Student: The target is a DUF465 domain-containing protein from Acidobacteriota: MPDAQDLKEQLLRTDAEYRELYNLHHELDEQIRSMSTNPHLSEGEQLEEIRLKKRKLQLKDRMEDIVRRFAAPPPSGPAQDMAHA

The starting design is a 94-residue minibinder: SEIEELRKEVEELLKEGKKDQAIWALAEFVLEELLKSKNIEAFRQFRKIVDDLMGGKDEKKYLREFYDFVKENFGEENKEAKDLLLEFLEEQLQ

Here is the predicted structure of the unmutated complex.
């Protein structure tokens, strides 16, 4: 299997879920950066910034899970997922 | 309830090895509670702890500060959440 970076590039071209997560992660990153440069955020806006950072982490972990699934052999346990082919 | 949902979320994330997401869920909950109670000074104190945790250095130090903060700022009104927060943070501090 190719490196993780090569898998990410392949997934961007071929996997709609991965591409959607990548775009959302990028949009969240832009939004967070915009908020981080504002010294006048209210406490409610500061909480929203933390929620966005949490969401960004969730997206990153989902994207990494997808990469690992493409790179890994099937587990040796239950065979149900192997029936997909 | 909200606290039961938080407990399930944190337990599932920890079982999946997603400690950072679990810490973030707990931090979000604490900030929400402080905002609801309008304890702005505590909100600002805790936000600094969260920012330091997100920096990725001295994690044990900042987890201890998180733990101490919860002990001092949560009481009987949030006992289930307090117990969950302290249990998780104590586990990570070992």
């Amino acid at each position: 299997m190719p490196d993780a970076q090569d898998l990410k590039e392949q997934l961007l071209r071929t996997d709609a879920e991965y591409r959607e997560l990548y775009n959302l992660h990028h949009e969240l990153d832009e939004q967070i950066r915009s908020m981080s440069t504002n010294p006048h955020l209210s406490e409610g806006e500061q909480l929203e910034e933390i929620r966005l950072k949490k969401r960004k982490l969730q997206l990153k972990d989902r994207m990494e899970d997808i990469v690992r699934r493409f790179a890994a052999p099937p587990p040796s346990g239950p065979a149900q997922d192997m029936a997909h082919a | 309830s909200e606290i039961e949902e938080l407990r399930k979320e944190v337990e599932e994330l920890l079982k999946e090895g997603k400690k950072d997401q679990a810490i973030w869920a707990l931090a979000e909950f604490v900030l929400e509670e402080l905002l609801k109670s309008k304890n702005i000074e505590a909100f600002r104190q805790f936000r600094k702890i969260v920012d330091d945790l997100m920096g990725g250095k001295d994690e044990k130090k900042y987890l201890r500060e998180f733990y101490d903060f919860v002990k001092e700022n949560f009481g009987e009104e949030n006992k289930e959440a307090k117990d969950l927060l302290l249990e998780f943070l104590e586990e990570q501090l070992q």

How does it sit?

Tutor: Every structure and binding effect here is computed, not measured. The binder lays helices 2 and 3 against a helical stretch of the target. Its Trp24, Leu31 and Phe43 together cover the target's Leu47, Ile50 and Leu57. Binder Glu9, Glu28 and Glu32 pair with target Arg51 and Lys54, while binder Lys18, Arg44 and Arg47 reach target Asp65, Glu43 and Glu49.

Student: Could Glu9Asp + Leu31Tyr + Glu32Asp give the binder a tighter hold?

Tutor: No, a far looser hold is predicted, with no reliable pose. The shorter aspartates may fall short of target Lys54 and Arg51, and tyrosine may crowd target Leu47 and Ile50, where leucine fits. Their effects can't be separated.

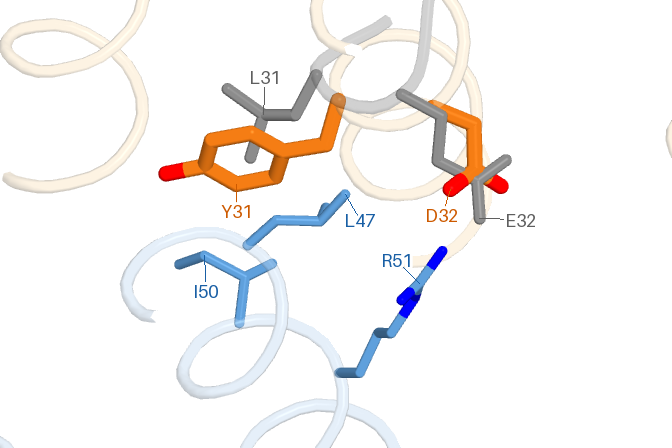
Leu31Tyr + Glu32Asp on the earlier pose near target Leu47, Ile50 and Arg51, with old side chains gray, new ones orange and target residues blue. Throughout, dashed lines are the polar contacts of just the one model drawn; the text follows the consensus of the predictions, so the two can differ.

Student: Does Trp24Glu + Ile40Arg improve binding, or is it a liability?

Tutor: It's a large predicted liability, leaving the placement uncertain. Binder Trp24 lies across target Ile50, Lys53, Lys54 and Leu57, and glutamate probably can't replace that broad nonpolar face. Replacing Ile40, which rests against target Glu43, may also contribute.

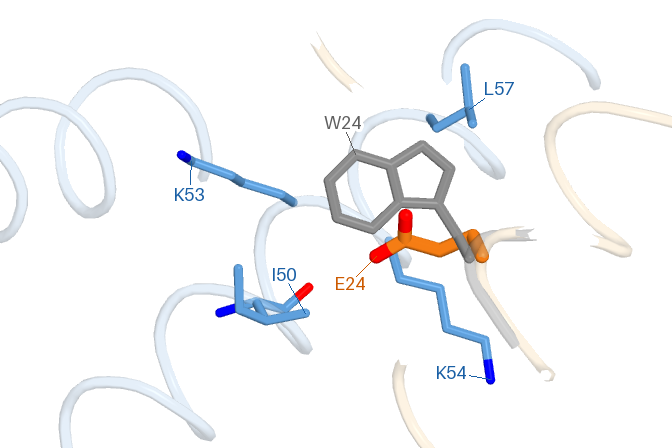
Trp24Glu beside target Ile50, Lys53, Lys54 and Leu57.

Student: Is binding enhanced by Glu9Leu + Glu32Asp + Leu35Val?

Tutor: No, modelled binding is diminished, and no clear pose emerges. Leucine can't keep Glu9's salt bridge to target Lys54, and shortening binder positions 32 and 35 may loosen contact with target Leu47, Arg51 and Glu43.

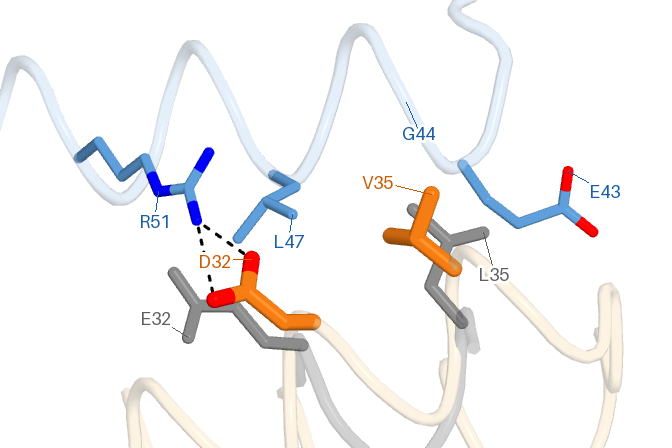
Glu32Asp + Leu35Val beside target Glu43, Gly44, Leu47 and Arg51.

Student: Would Glu12Lys outcompete the starting design?

Tutor: Yes, it is predicted to, and it becomes the current lead. Neither side chain at this helix 1 position steadily touches the target, so contacts don't explain the gain.

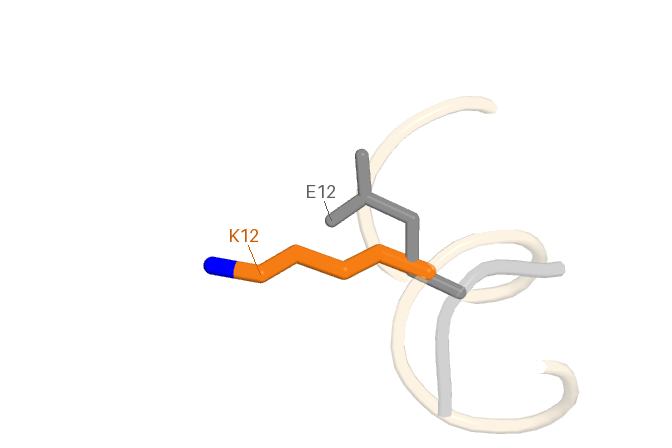
Glu12Lys, with no target residue nearby.

Student: Would Asp20Thr + Ala25Ser + Glu72Lys make the binder better?

Tutor: Probably, yes, and all three carry forward. On helix 2, Thr20 settles against target Leu57, which aspartate only grazes; its methyl group plausibly suits that nonpolar neighbour. Binder position 25 still just brushes target Lys54, and 72 makes no lasting contact. Binder Lys18 switches from target Asp65 to Asp61, whose hydrogen bond with binder Gln21 disappears. No single mutation can take the credit.

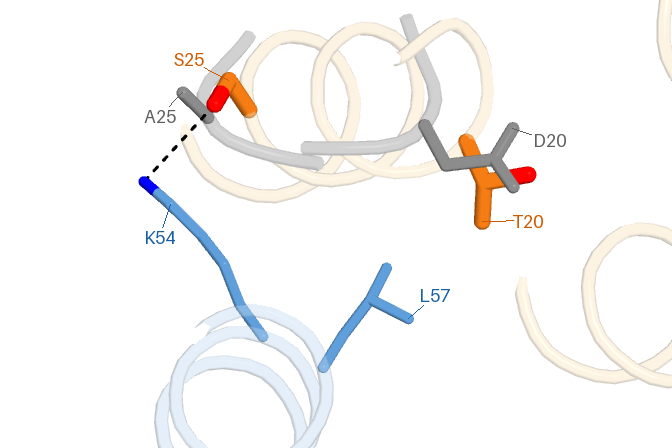
Asp20Thr + Ala25Ser beside target Lys54 and Leu57.

Student: Could Lys48Tyr tighten the hold?

Tutor: No, the computed hold is much looser, without a dependable pose. Binder Lys48, on helix 3, has no steady target partner, so the cause is unclear.

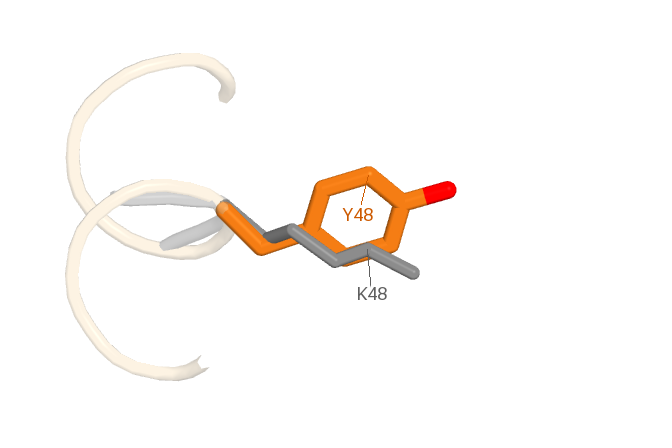
Lys48Tyr on the earlier pose, with no target residue nearby.

Student: Does Gln92Glu help binding, or is it a liability?

Tutor: It's a severe predicted liability, and the docking becomes uncertain. It adds negative charge to helix 5, but binder Gln92 has no regular target contact to account for the loss.

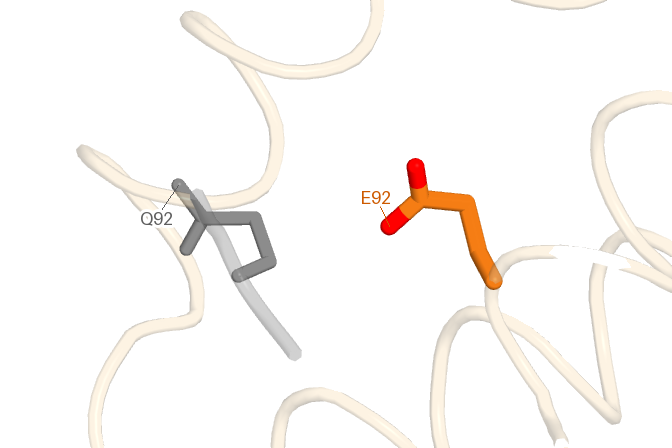
Gln92Glu on the earlier pose, away from the target.

Student: Is binding enhanced by Thr20Leu + Ser25Phe + Arg47Gly?

Tutor: No, it is expected to be greatly diminished, with no settled pose. Larger side chains at binder positions 20 and 25 may crowd target Leu57 and Lys54. Glycine removes Arg47's salt bridge to target Glu49 and may destabilize helix 3.

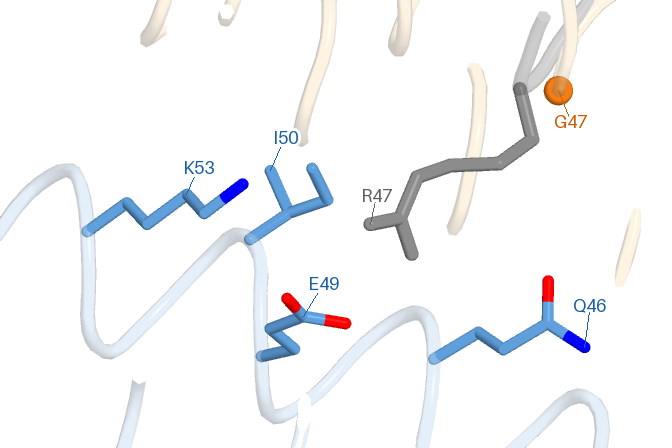
Arg47Gly on the earlier pose near target Gln46, Glu49, Ile50 and Lys53.

Student: Would Phe46Ile outcompete the current lead?

Tutor: No, it is predicted to lose badly and can't be placed reliably. Binder Phe46 has no persistent target contact. Perhaps its ring supports helix 3 in a way the smaller, branched isoleucine can't.

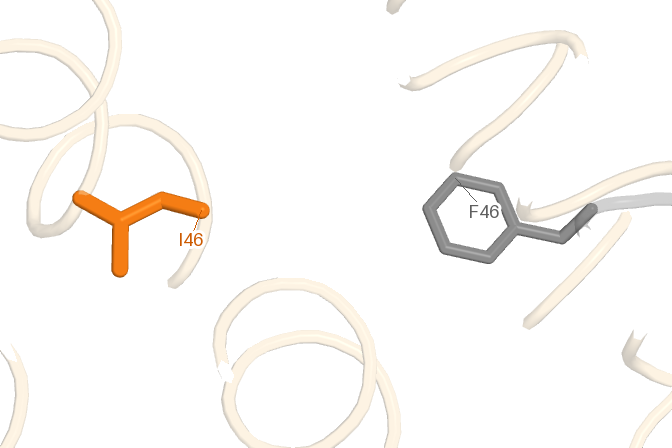
Phe46Ile on the earlier pose, with no target residue nearby.

Student: Would Glu59Gln + Gln92Glu make the binder better?

Tutor: Probably not; it looks far worse, with no trustworthy pose. Neither binder position steadily meets the target. Gln92Glu does badly alone and could explain this; neutralizing Glu59 on helix 4 doesn't rescue it.

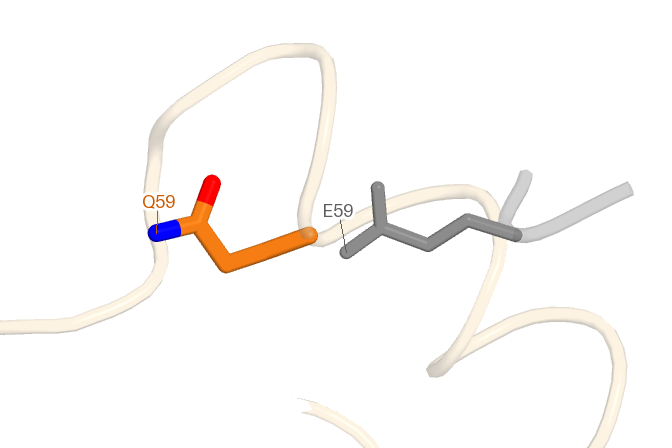
Glu59Gln on the earlier pose, away from the target.

Student: Could Phe46Ile + Lys48Tyr together give a tighter hold?

Tutor: No, the modelled hold is far looser, as with each alone, and the pose stays uncertain. Adding a ring at binder position 48 apparently doesn't compensate for removing one at 46.

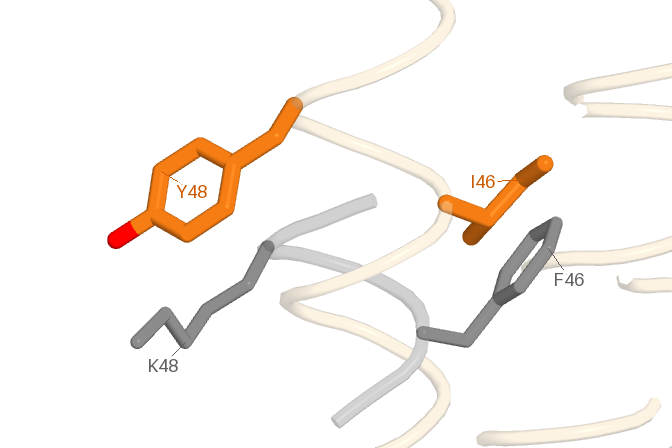
Phe46Ile + Lys48Tyr, with no target residue nearby.

Student: Does Gln21Glu + Ser25Ala + Phe43Tyr improve binding, or hinder it?

Tutor: It's a major predicted liability, with no convincing placement. Binder Gln21 lies against target Leu57 and Gln58, where glutamate might be repelled by nearby Asp61. Tyrosine adds a hydroxyl, possibly hard to bury, where binder Phe43 meets target Glu43, Gln46 and Leu47. Ser25Ala restores the starting residue.

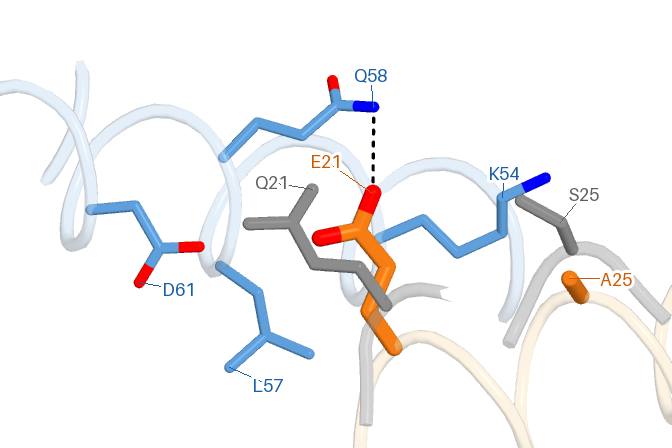
Gln21Glu + Ser25Ala beside target Lys54, Leu57, Gln58 and Asp61.

Student: Is binding enhanced by Gly55Ser + Asn73His?

Tutor: Yes, predicted binding is enhanced, and this becomes the current lead. Neither position, on helices 3 and 4, steadily touches the target, so the effect is probably indirect. Binder Gln21 regains its hydrogen bond to target Asp61 as binder Lys18 lets go. Binder Arg47 gains one to target Gln46, and binder Val50 replaces Trp24 against target Ile50.

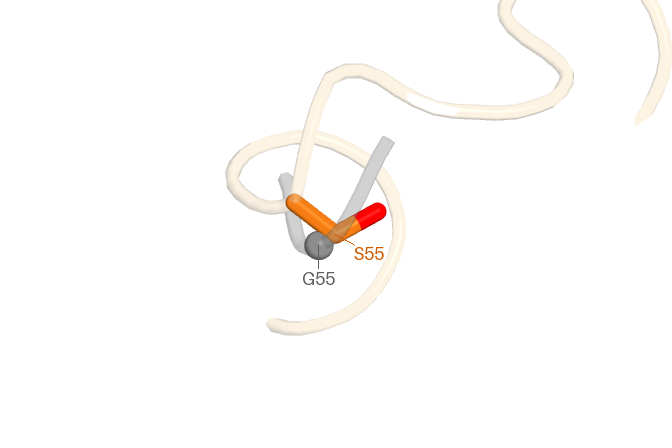
Gly55Ser, with no target residue nearby.

Student: Would Thr20Trp + Leu31Ile + Arg47Ser outcompete the current lead?

Tutor: No, it is expected to lose heavily, and its pose is unresolved. Tryptophan may be too bulky beside target Leu57, isoleucine may fit target Leu47 and Ile50 less well, and serine can't form the salt bridge to target Glu49.

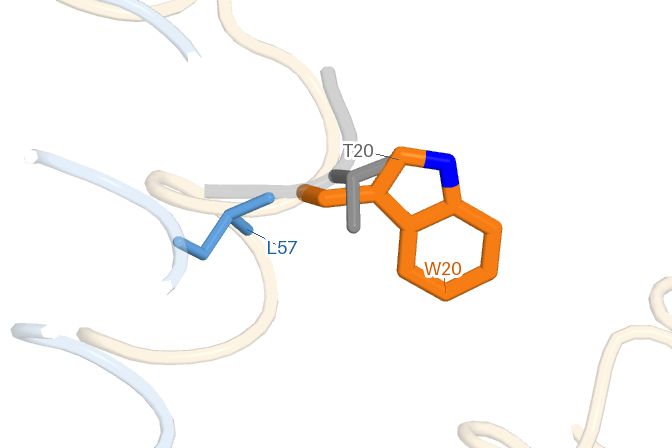
Thr20Trp on the earlier pose near target Leu57.

Student: Would Glu32Pro make the binder better?

Tutor: Probably not; it looks much worse. Proline still touches target Leu47 but loses both the packing and the salt bridge with Arg51. Lacking a backbone amide hydrogen, it may also distort helix 2. Binder Trp24 and Val50 lose contact with target Leu57 and Ile50, respectively.

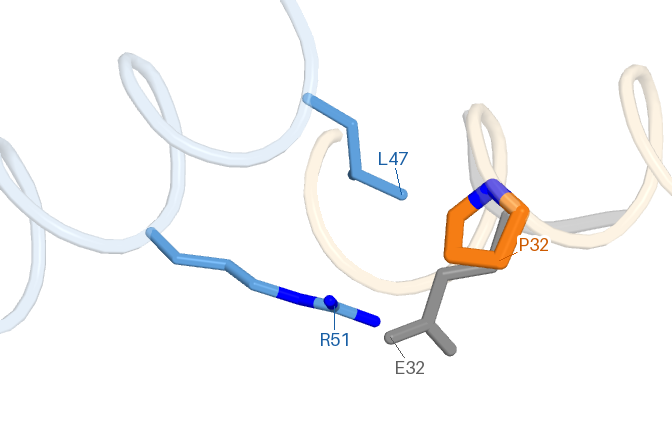
Glu32Pro beside target Leu47 and Arg51.

Student: Could Arg47Val give a tighter hold?

Tutor: No, the predicted hold stays similar, and the current lead keeps arginine. Valine only skims target Gln46 and Ile50, giving up the hydrogen bond and the salt bridge to Glu49. Relieving repulsion from target Lys53 may offset that. So the lost bridge alone probably doesn't explain the rounds with glycine or serine here.

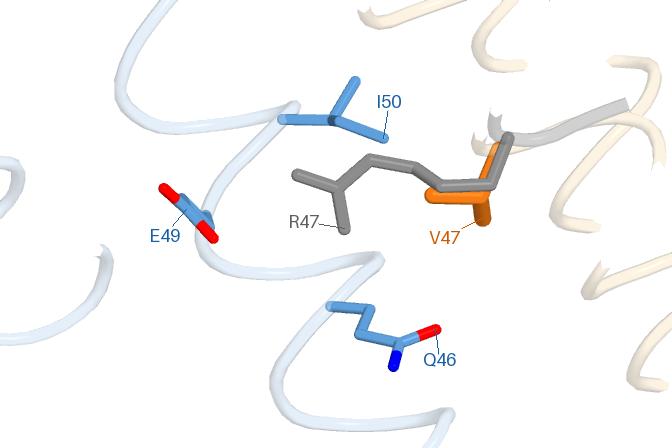
Arg47Val beside target Gln46, Glu49 and Ile50.

Student: Does Trp24Glu + Glu28Trp improve binding, or is it a liability?

Tutor: It's a large computed liability, without a credible pose. The swap takes the ring away from target Lys53, Lys54 and Leu57, and removes Glu28's salt bridges to target Arg51 and Lys54. Composition is unchanged, so placement seems to matter.

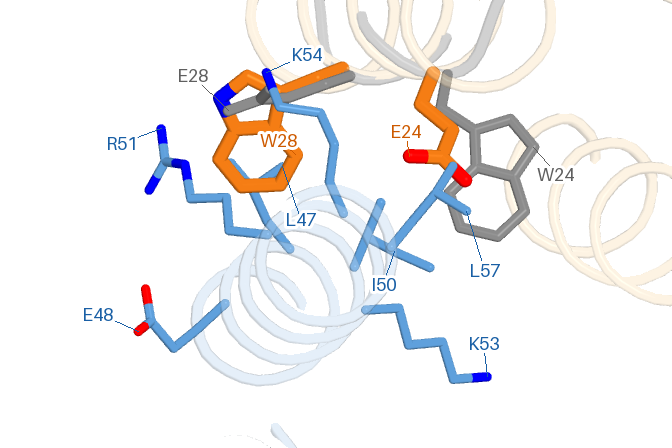
Trp24Glu + Glu28Trp on the earlier pose near target Ile50, Arg51, Lys53, Lys54 and Leu57.

Student: Which design is best overall?

Tutor: The one carrying Glu12Lys + Asp20Thr + Ala25Ser + Gly55Ser + Glu72Lys + Asn73His. It is predicted to bind far better than the start, through a confidently modelled interface where its Ser25 hydrogen-bonds to target Lys54. Its sequence is: SEIEELRKEVEKLLKEGKKTQAIWSLAEFVLEELLKSKNIEAFRQFRKIVDDLMSGKDEKKYLREFYDFVKKHFGEENKEAKDLLLEFLEEQLQ

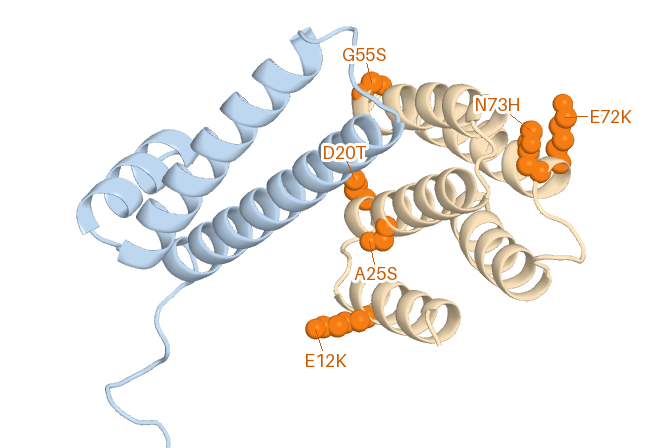
The final complex, with the target pale blue, the binder pale orange and side chains changed from the start as orange spheres.

Student: What does this target want from a binder?

Tutor: The predictions favor nonpolar cover for target Leu47, Ile50 and Leu57, supplied by the binder's Leu31, Val50, Met54, small Thr20 and broad Trp24, with Phe43 alongside. They favor glutamates at binder positions 9, 28 and 32 facing target Arg51 and Lys54, and a neutral hydrogen-bond donor at 21 facing target Asp61. Binder position 47 accepts arginine or valine. Much of this is inferred from contacts and combined mutations.

They disfavor proline at binder position 32, and combinations that replace Trp24, shorten those glutamates or add bulk at 20 and 25. They also favor keeping binder Phe46, Lys48 and Gln92, since a residue without a target contact isn't necessarily free to change.